Nanobody substitutions against an ArnR1-like winged helix-turn-helix protein

The target is an ArnR1-like winged helix-turn-helix domain-containing protein from unclassified Thermoplasmatales.

Target sequence: MENELELIKRHIHVFKILKEKQPLGINKLSEITKYPKHMIRYSLRILEQDKLIKPSSKGAITSKESSEVMKLFKKSLDKIGRTIEEIKREN

Starting nanobody, numbered sequentially along the chain: DVQLVESGGGLVQAGGSLRLSCAASGFTFSDYLMYWGRQAPGKGREWVSGITRDGSDIAYASSVKGRFTISRDNAKNTLYLQMNNLKPEDTALYYCVKTLDPYDYPDADDLEDNYWGQGTQVTVSS

Co-folded model of the target and the binder:
């Protein structure tokens, strides 16, 4: 559970940096974030699968769909938060 | 083994055209971003053009934009560079360049961390 949340936080961190400073490749992202390159590569793969980013010939960039996808993701996080509160009440 | 075999270079007059080809083998071509690079006499290696895995994004160095066209044929494992309106400053050894890892996101200025072919010579006379 906590490891999955830390992974999601890393993916979102990488996405936010791309939104501000794109295009960026693995080496630049690793330098900026201080995450090892293999973690950046994995995060970029997940972000691309979810259509938040796409490759370009100069590095990763955010997709045109990214705002809509992020909106749906935030709705999913809200639902998870409500479910967690239900679990805590049931003991 | 990974192999990148460039062809189509030669001697051409200024204003002329050449089409370079790069035959790729030893890896799943469609999983990789591909580039053309070049090295003029007495100069360092220069990025020329890049193309994404599915061909949906293409970029060029400012010195060649509007004159060169990169393309790929994933069914034939081949990368192409159409060079039009050639100038003497385009004289260089032209290389097909493959990223080291599939599904990679290299920075444009990280050329040295990639796999370079043997090159094909392009010489443009004035």
């Amino acid at each position: 559970m906590e490891n999955e949340l830390e992974l999601i936080k890393r993916h979102i961190h990488v996405f936010k940096i791309l939104k501000e400073k794109q295009p960026l490749g693995i080496n630049k992202l690793s330098e900026i974030t201080k995450y090892p390159k293999h973690m950046i590569r994995y995060s970029l793969r997940i972000l691309e699968q979810d259509k938040l980013i796409k490759p370009s010939s100069k590095g990763a960039i955010t997709s045109k769909e990214s705002s809509e996808v992020m909106k749906l993701f935030k709705k999913s996080l809200d639902k998870i938060g409500r479910t967690i509160e239900e679990i805590k009440r049931e003991n | 083994d990974v192999q990148l075999v460039e062809s189509g270079g030669g001697l051409v007059q200024a204003g002329g055209s050449l089409r370079l080809s790069c035959a790729a083998s030893g890896f799943t071509f469609s999983d990789y971003l591909m580039y053309w690079g070049r090295q003029a006499p007495g100069k360092g290696r220069e990025w020329v053009s890049g193309i994404t895995r599915d061909g949906s994004d293409i970029a060029y160095a400012s010195s060649v934009k509007g004159r060169f066209t990169i393309s790929r044929d994933n069914a034939k494992n081949t990368l192409y560079l159409q060079m039009n309106n050639l100038k003497p400053e385009d004289t260089a050894l032209y290389y097909c360049v493959k990223t080291l890892d599939p599904y990679d996101y290299p920075d444009a200025d990280d050329l040295e961390d990639n796999y370079w072919g043997q090159g094909t010579q392009v010489t443009v006379s004035s």

All structures here are models, and the effects on binding are predicted from their interfaces rather than measured.

The first candidate, D107N in the nanobody's CDR3, is predicted to diminish binding. Asp107 hydrogen-bonds to the backbone of target Gly25, Asn27 and Lys28, where a loop enters a helix. Exposed backbone amides at the start of a helix suit a carboxylate, and neutral asparagine probably substitutes poorly. The variant cannot be placed reliably on the target, and the starting sequence remains the working design.

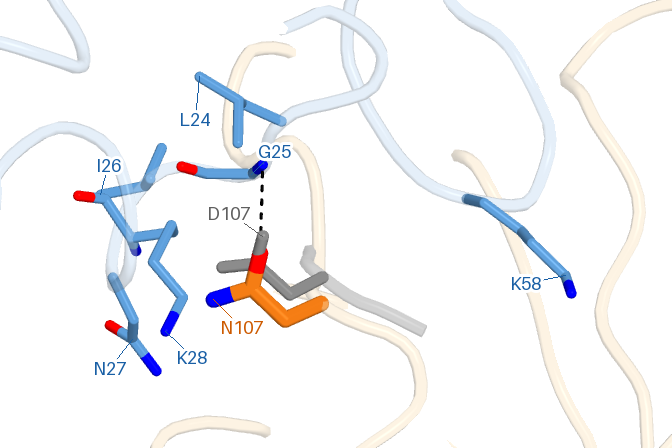
D107N near target Gly25, Asn27 and Lys28, with the old side chain gray, the new one orange and target residues blue. The close-ups each come from a single predicted structure, whose polar contacts are dashed; some don't hold up in repeat predictions, and the text doesn't count them.

With Y105Q, also in CDR3, predicted binding is essentially unchanged. Tyr105 lies against target Leu44, Glu48, Ile53, Pro55 and Ala60. Glutamine gives up some of that packing but keeps Pro55, Ala60, the hydrogen bond to Glu48 and the main-chain bond to Ile26. New contacts from binder Asp104 and Ala108 may compensate. The ring seems dispensable, but tyrosine stays for now.

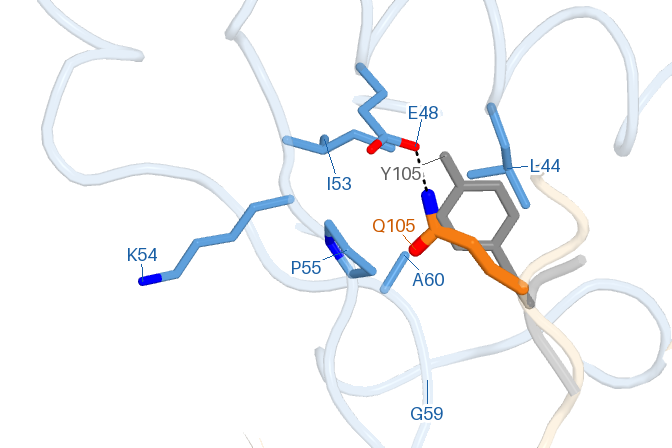
Y105Q among target Leu44, Glu48, Ile53, Pro55 and Ala60.

R53F in CDR2 ranks lower. Arg53 forms a salt bridge with target Glu48 and rests against Pro55. Phenylalanine keeps only the proline contact, and binder Asp110 also loses its packing on target Asn27. The missing charge pair is the likeliest cause.

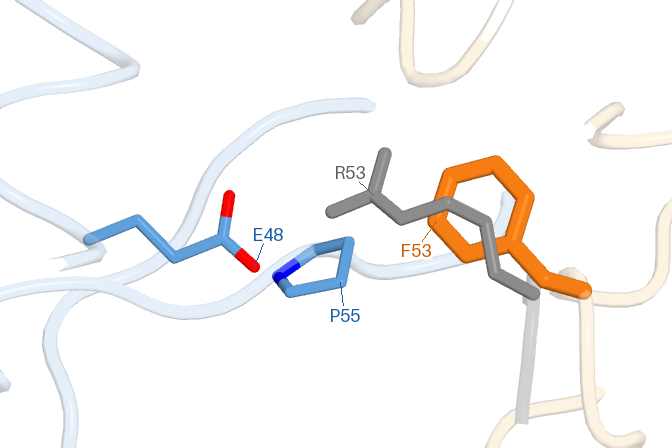
R53F beside target Glu48 and Pro55.

Next door, T52N greatly reduces predicted binding. Thr52 sits against Pro55 and Ser56 on a target strand. Asparagine lacks its methyl group and reaches farther with a polar amide, which may spoil a close fit, though the variant's pose is too uncertain to confirm this.

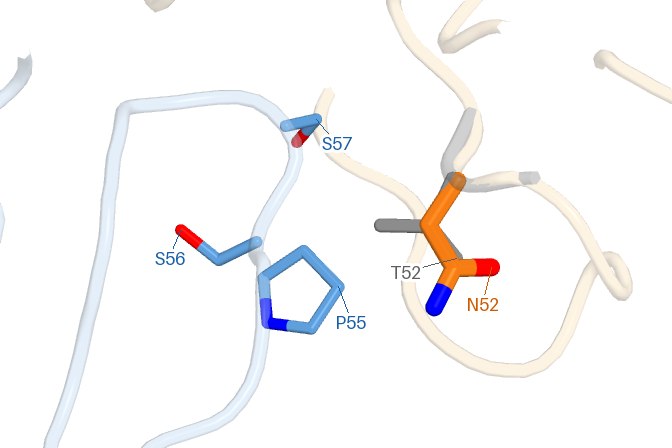
T52N, laid onto the earlier design's pose, with target Pro55, Ser56 and Ser57.

Y35R, in CDR1, is predicted to boost binding. Tyr35 only grazes target Ser57, and arginine makes no persistent contact with the target. Binder Tyr105 gains packing against target Ile26, so the effect may be indirect, but the contacts do not really explain it. Arg35 joins the working design.

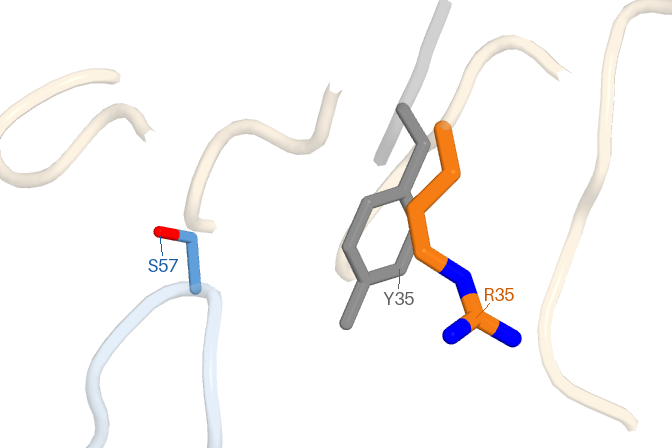
Y35R near target Ser57.

The CDR3 substitution D104I ranks far lower. Asp104 forms a salt bridge with Arg41 on a target helix, whereas isoleucine leaves the arginine and touches Ile26. Binder Tyr105 loses its packing on Ile26, and Ala108 its contact with target Lys58. A few new contacts appear elsewhere, but they apparently cannot make up for these losses.

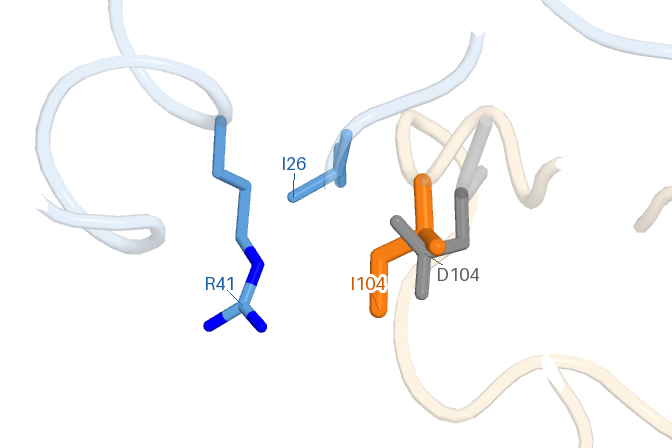
D104I with target Ile26 and Arg41.

A108P, farther along CDR3, makes little difference to predicted binding. Proline lies against target Lys58, as alanine does. Binder Asp107 loses its bonds to the backbone of target Asn27 and Lys28, while Asp57, Asp101 and Tyr103 of the binder gain contacts. The changes may roughly cancel, and alanine is retained.

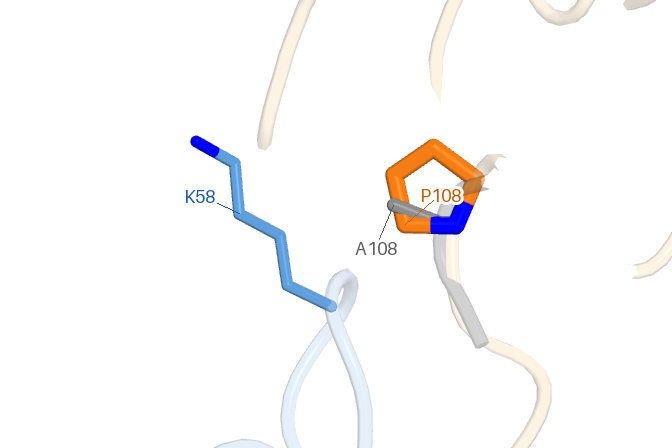
A108P beside target Lys58.

Predicted binding is improved by D101K in CDR3. Asp101 pairs with target Arg41 in the starting model but hardly reaches it in the working design. Lysine packs against that arginine. Like charges make this surprising, but lysine's long hydrocarbon stem can supply contact while its amine points away, and it may also ease repulsion within this very acidic loop. Lys101 is carried forward alongside Arg35.

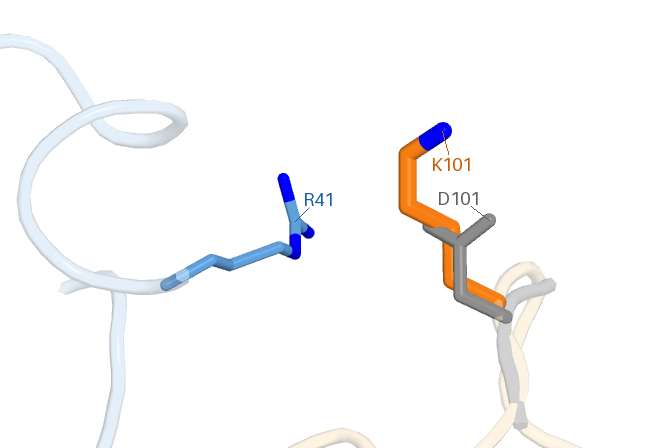
D101K beside target Arg41.

The A108Q candidate ranks about level with the working design and is set aside. Glutamine touches target Lys58 and adds nothing else. Since alanine, proline and glutamine all make this contact, the position appears tolerant.

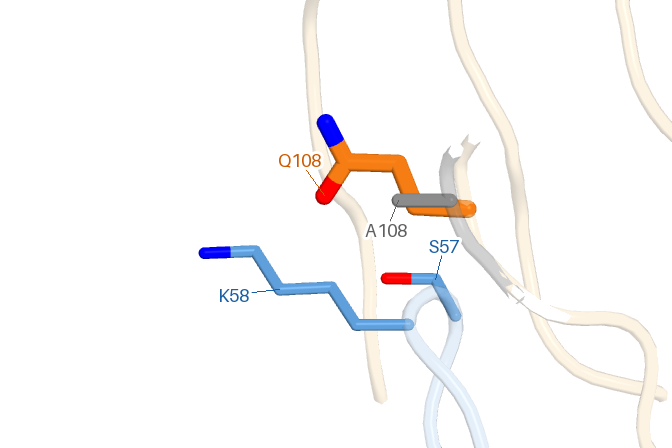
A108Q near target Ser57 and Lys58.

P106G in CDR3 is predicted to diminish binding sharply. Both residues make the same main-chain hydrogen bond to target Gly59, so the contacts do not account for the drop. Proline restricts the backbone and glycine frees it, which suggests that Pro106 holds the loop in a shape that fits the target.

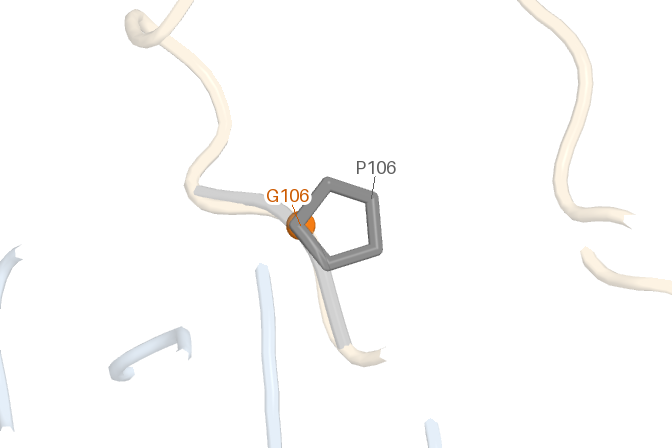
P106G in the nanobody's CDR3.

D104Y leaves predicted binding about where it was. The salt bridge to target Arg41 goes, but tyrosine packs against both Arg41 and Ile26, and the backbone of binder Pro102 gains a hydrogen bond to the arginine. Aromatic rings pair well with arginine, so this may be an even exchange. Aspartate stays.

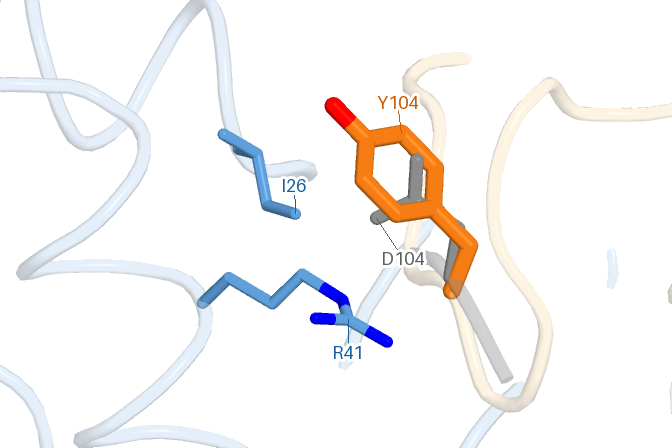
D104Y with target Ile26 and Arg41.

At the same position, D104H ranks lower. Histidine touches target Ile26 and hydrogen-bonds to Arg41, but has neither aspartate's salt bridge nor tyrosine's packing on the arginine. Taken with the isoleucine result, this suggests that how well position 104 engages Arg41 matters more than reaching Ile26.

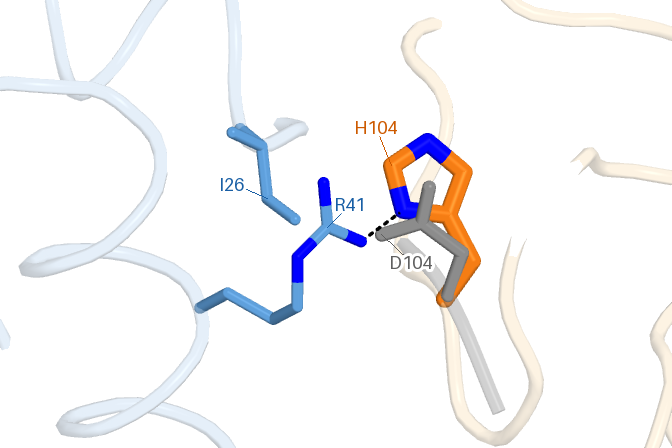
D104H with target Ile26 and Arg41.

Back in CDR2, predicted binding is reduced by R53W. Tryptophan rests on target Pro55 but forfeits the salt bridge to Glu48, and binder Tyr105 loses its packing on target Ile26. As with phenylalanine, a ring on the proline seems a poor trade for the positive charge.

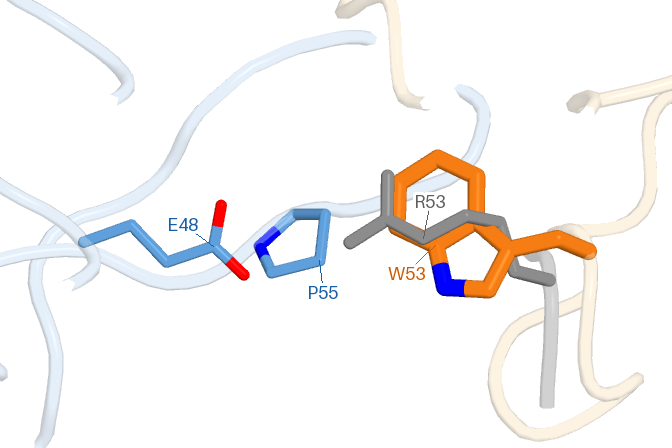
R53W beside target Glu48 and Pro55.

Y105I ranks higher. Isoleucine gives up tyrosine's hydrogen bond to target Glu48 and its packing on Leu44 and Ile26, but preserves the main-chain bond to Ile26 and fits against Pro55, Gly59 and Ala60. Binder Asp104 now packs against Ile26 as well. A compact hydrophobic group probably suits the small, nonpolar strand residues better than the long ring does. Ile105 enters the working design.

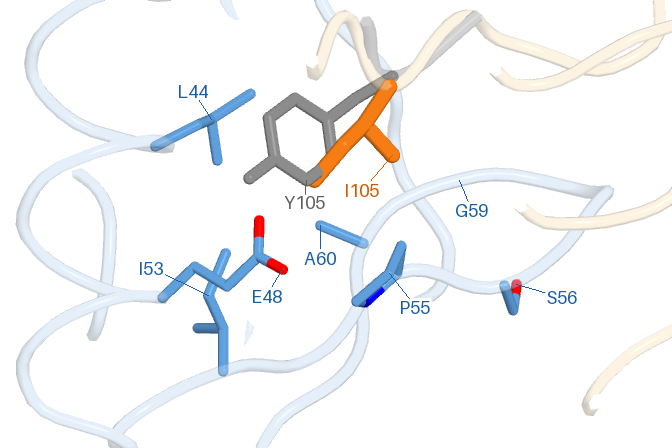
Y105I among target Leu44, Glu48, Pro55, Gly59 and Ala60.

D107F causes a large fall in predicted binding, and the modelling yields no dependable pose. Phenylalanine cannot accept aspartate's hydrogen bonds from the backbone of target Gly25, Asn27 and Lys28, and its bulk may crowd the site. With asparagine also ranking lower, the site appears to want a small, negatively charged group.

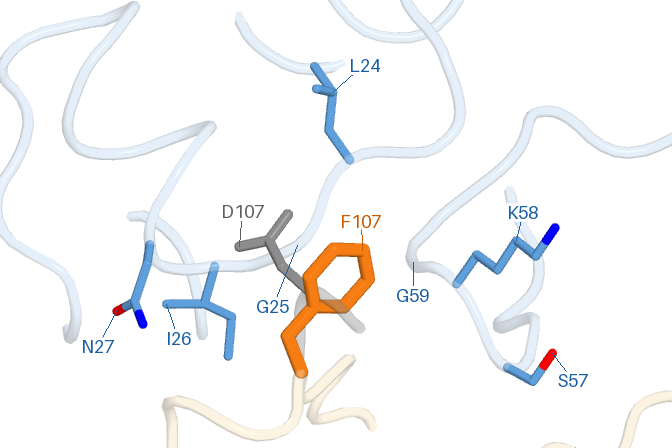
D107F near target Gly25, Ile26, Asn27 and Lys58.

With I105T, the candidate ranks far lower. The main-chain bond to target Ile26 and the packing on Pro55, Gly59 and Ala60 disappear, leaving only glancing contact with Gly25, Ile26 and Lys58. Polarity alone is an unlikely explanation, since glutamine was tolerated in place of tyrosine. Threonine may be too short to fill the site, and unable to reach Glu48 as glutamine does.

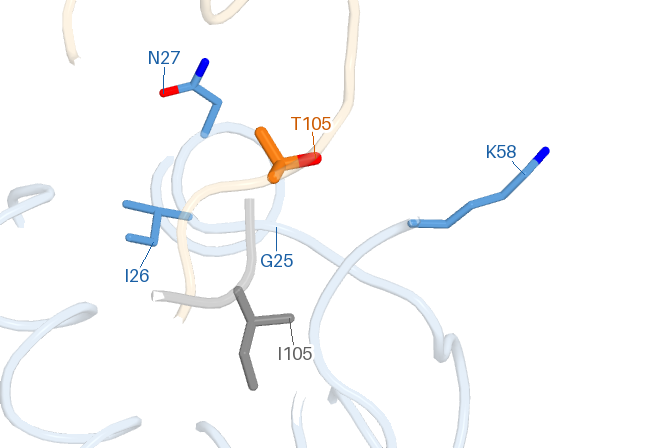
I105T, with the old binder laid onto the new pose, near target Gly25, Ile26, Asn27 and Lys58.

Predicted binding hardly moves with D109E in CDR3. Asp109 forms a salt bridge with target Lys28, while the longer glutamate finds no lasting partner. That charge pair seems to contribute little, although aspartate is kept.

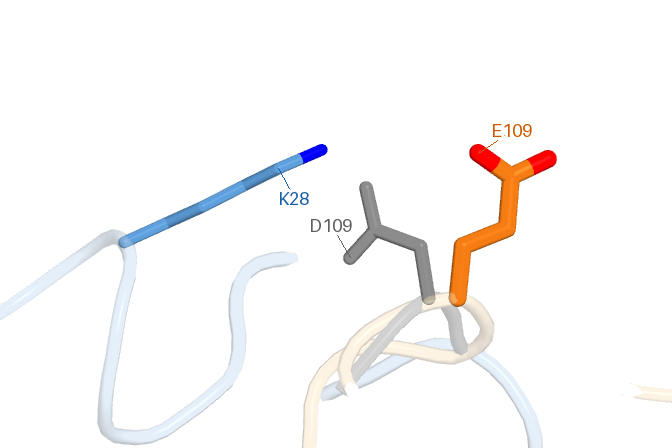
D109E near target Lys28.

D57I in CDR2 is predicted to diminish binding severely. Binder Asp57 packs against target Ser56 and hydrogen-bonds to both the backbone and side chain of Ser57. Isoleucine's side chain can make neither bond, which probably removes an anchor on this polar loop. No reliable pose emerges for the variant, and Asp57 stays.

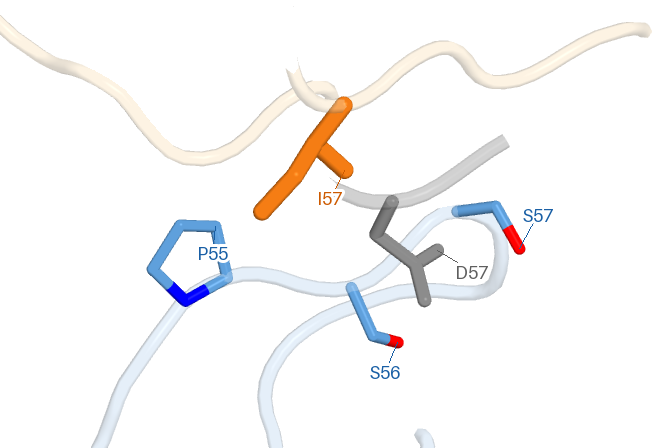
D57I with target Pro55, Ser56 and Ser57.

The best design overall carries Y35R, D101K and Y105I. It ranks far higher than the starting nanobody, and its interface is predicted with confidence.

Final sequence: DVQLVESGGGLVQAGGSLRLSCAASGFTFSDYLMRWGRQAPGKGREWVSGITRDGSDIAYASSVKGRFTISRDNAKNTLYLQMNNLKPEDTALYYCVKTLKPYDIPDADDLEDNYWGQGTQVTVSS

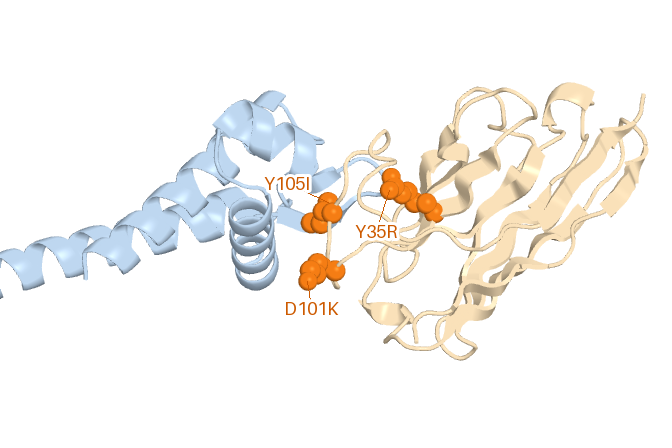
The final complex, with the target pale blue, the nanobody pale orange and the side chains that differ from the start as orange spheres.

Against this target, the predictions favor a CDR3 with aspartate at 107 to meet the backbone around target Gly25 to Lys28, proline at 106, probably to hold the loop's shape, and isoleucine at 105 to cover target Pro55, Gly59 and Ala60. Target Arg41 is best served by aspartate or tyrosine at binder position 104, with lysine preferred to aspartate at 101. In CDR2, the models favor compact Thr52 against target Pro55 and Ser56, positive Arg53 opposite target Glu48, and Asp57 hydrogen-bonded to target Ser57. Arginine is preferred at binder position 35 for reasons that remain unclear, while 108 and 109 tolerate the substitutions tried.

The changes predicted to hurt are hydrophobic replacements for the polar anchors at 53, 57 and 107, asparagine at 52 or 107, isoleucine or histidine at 104, threonine at 105 and glycine at 106.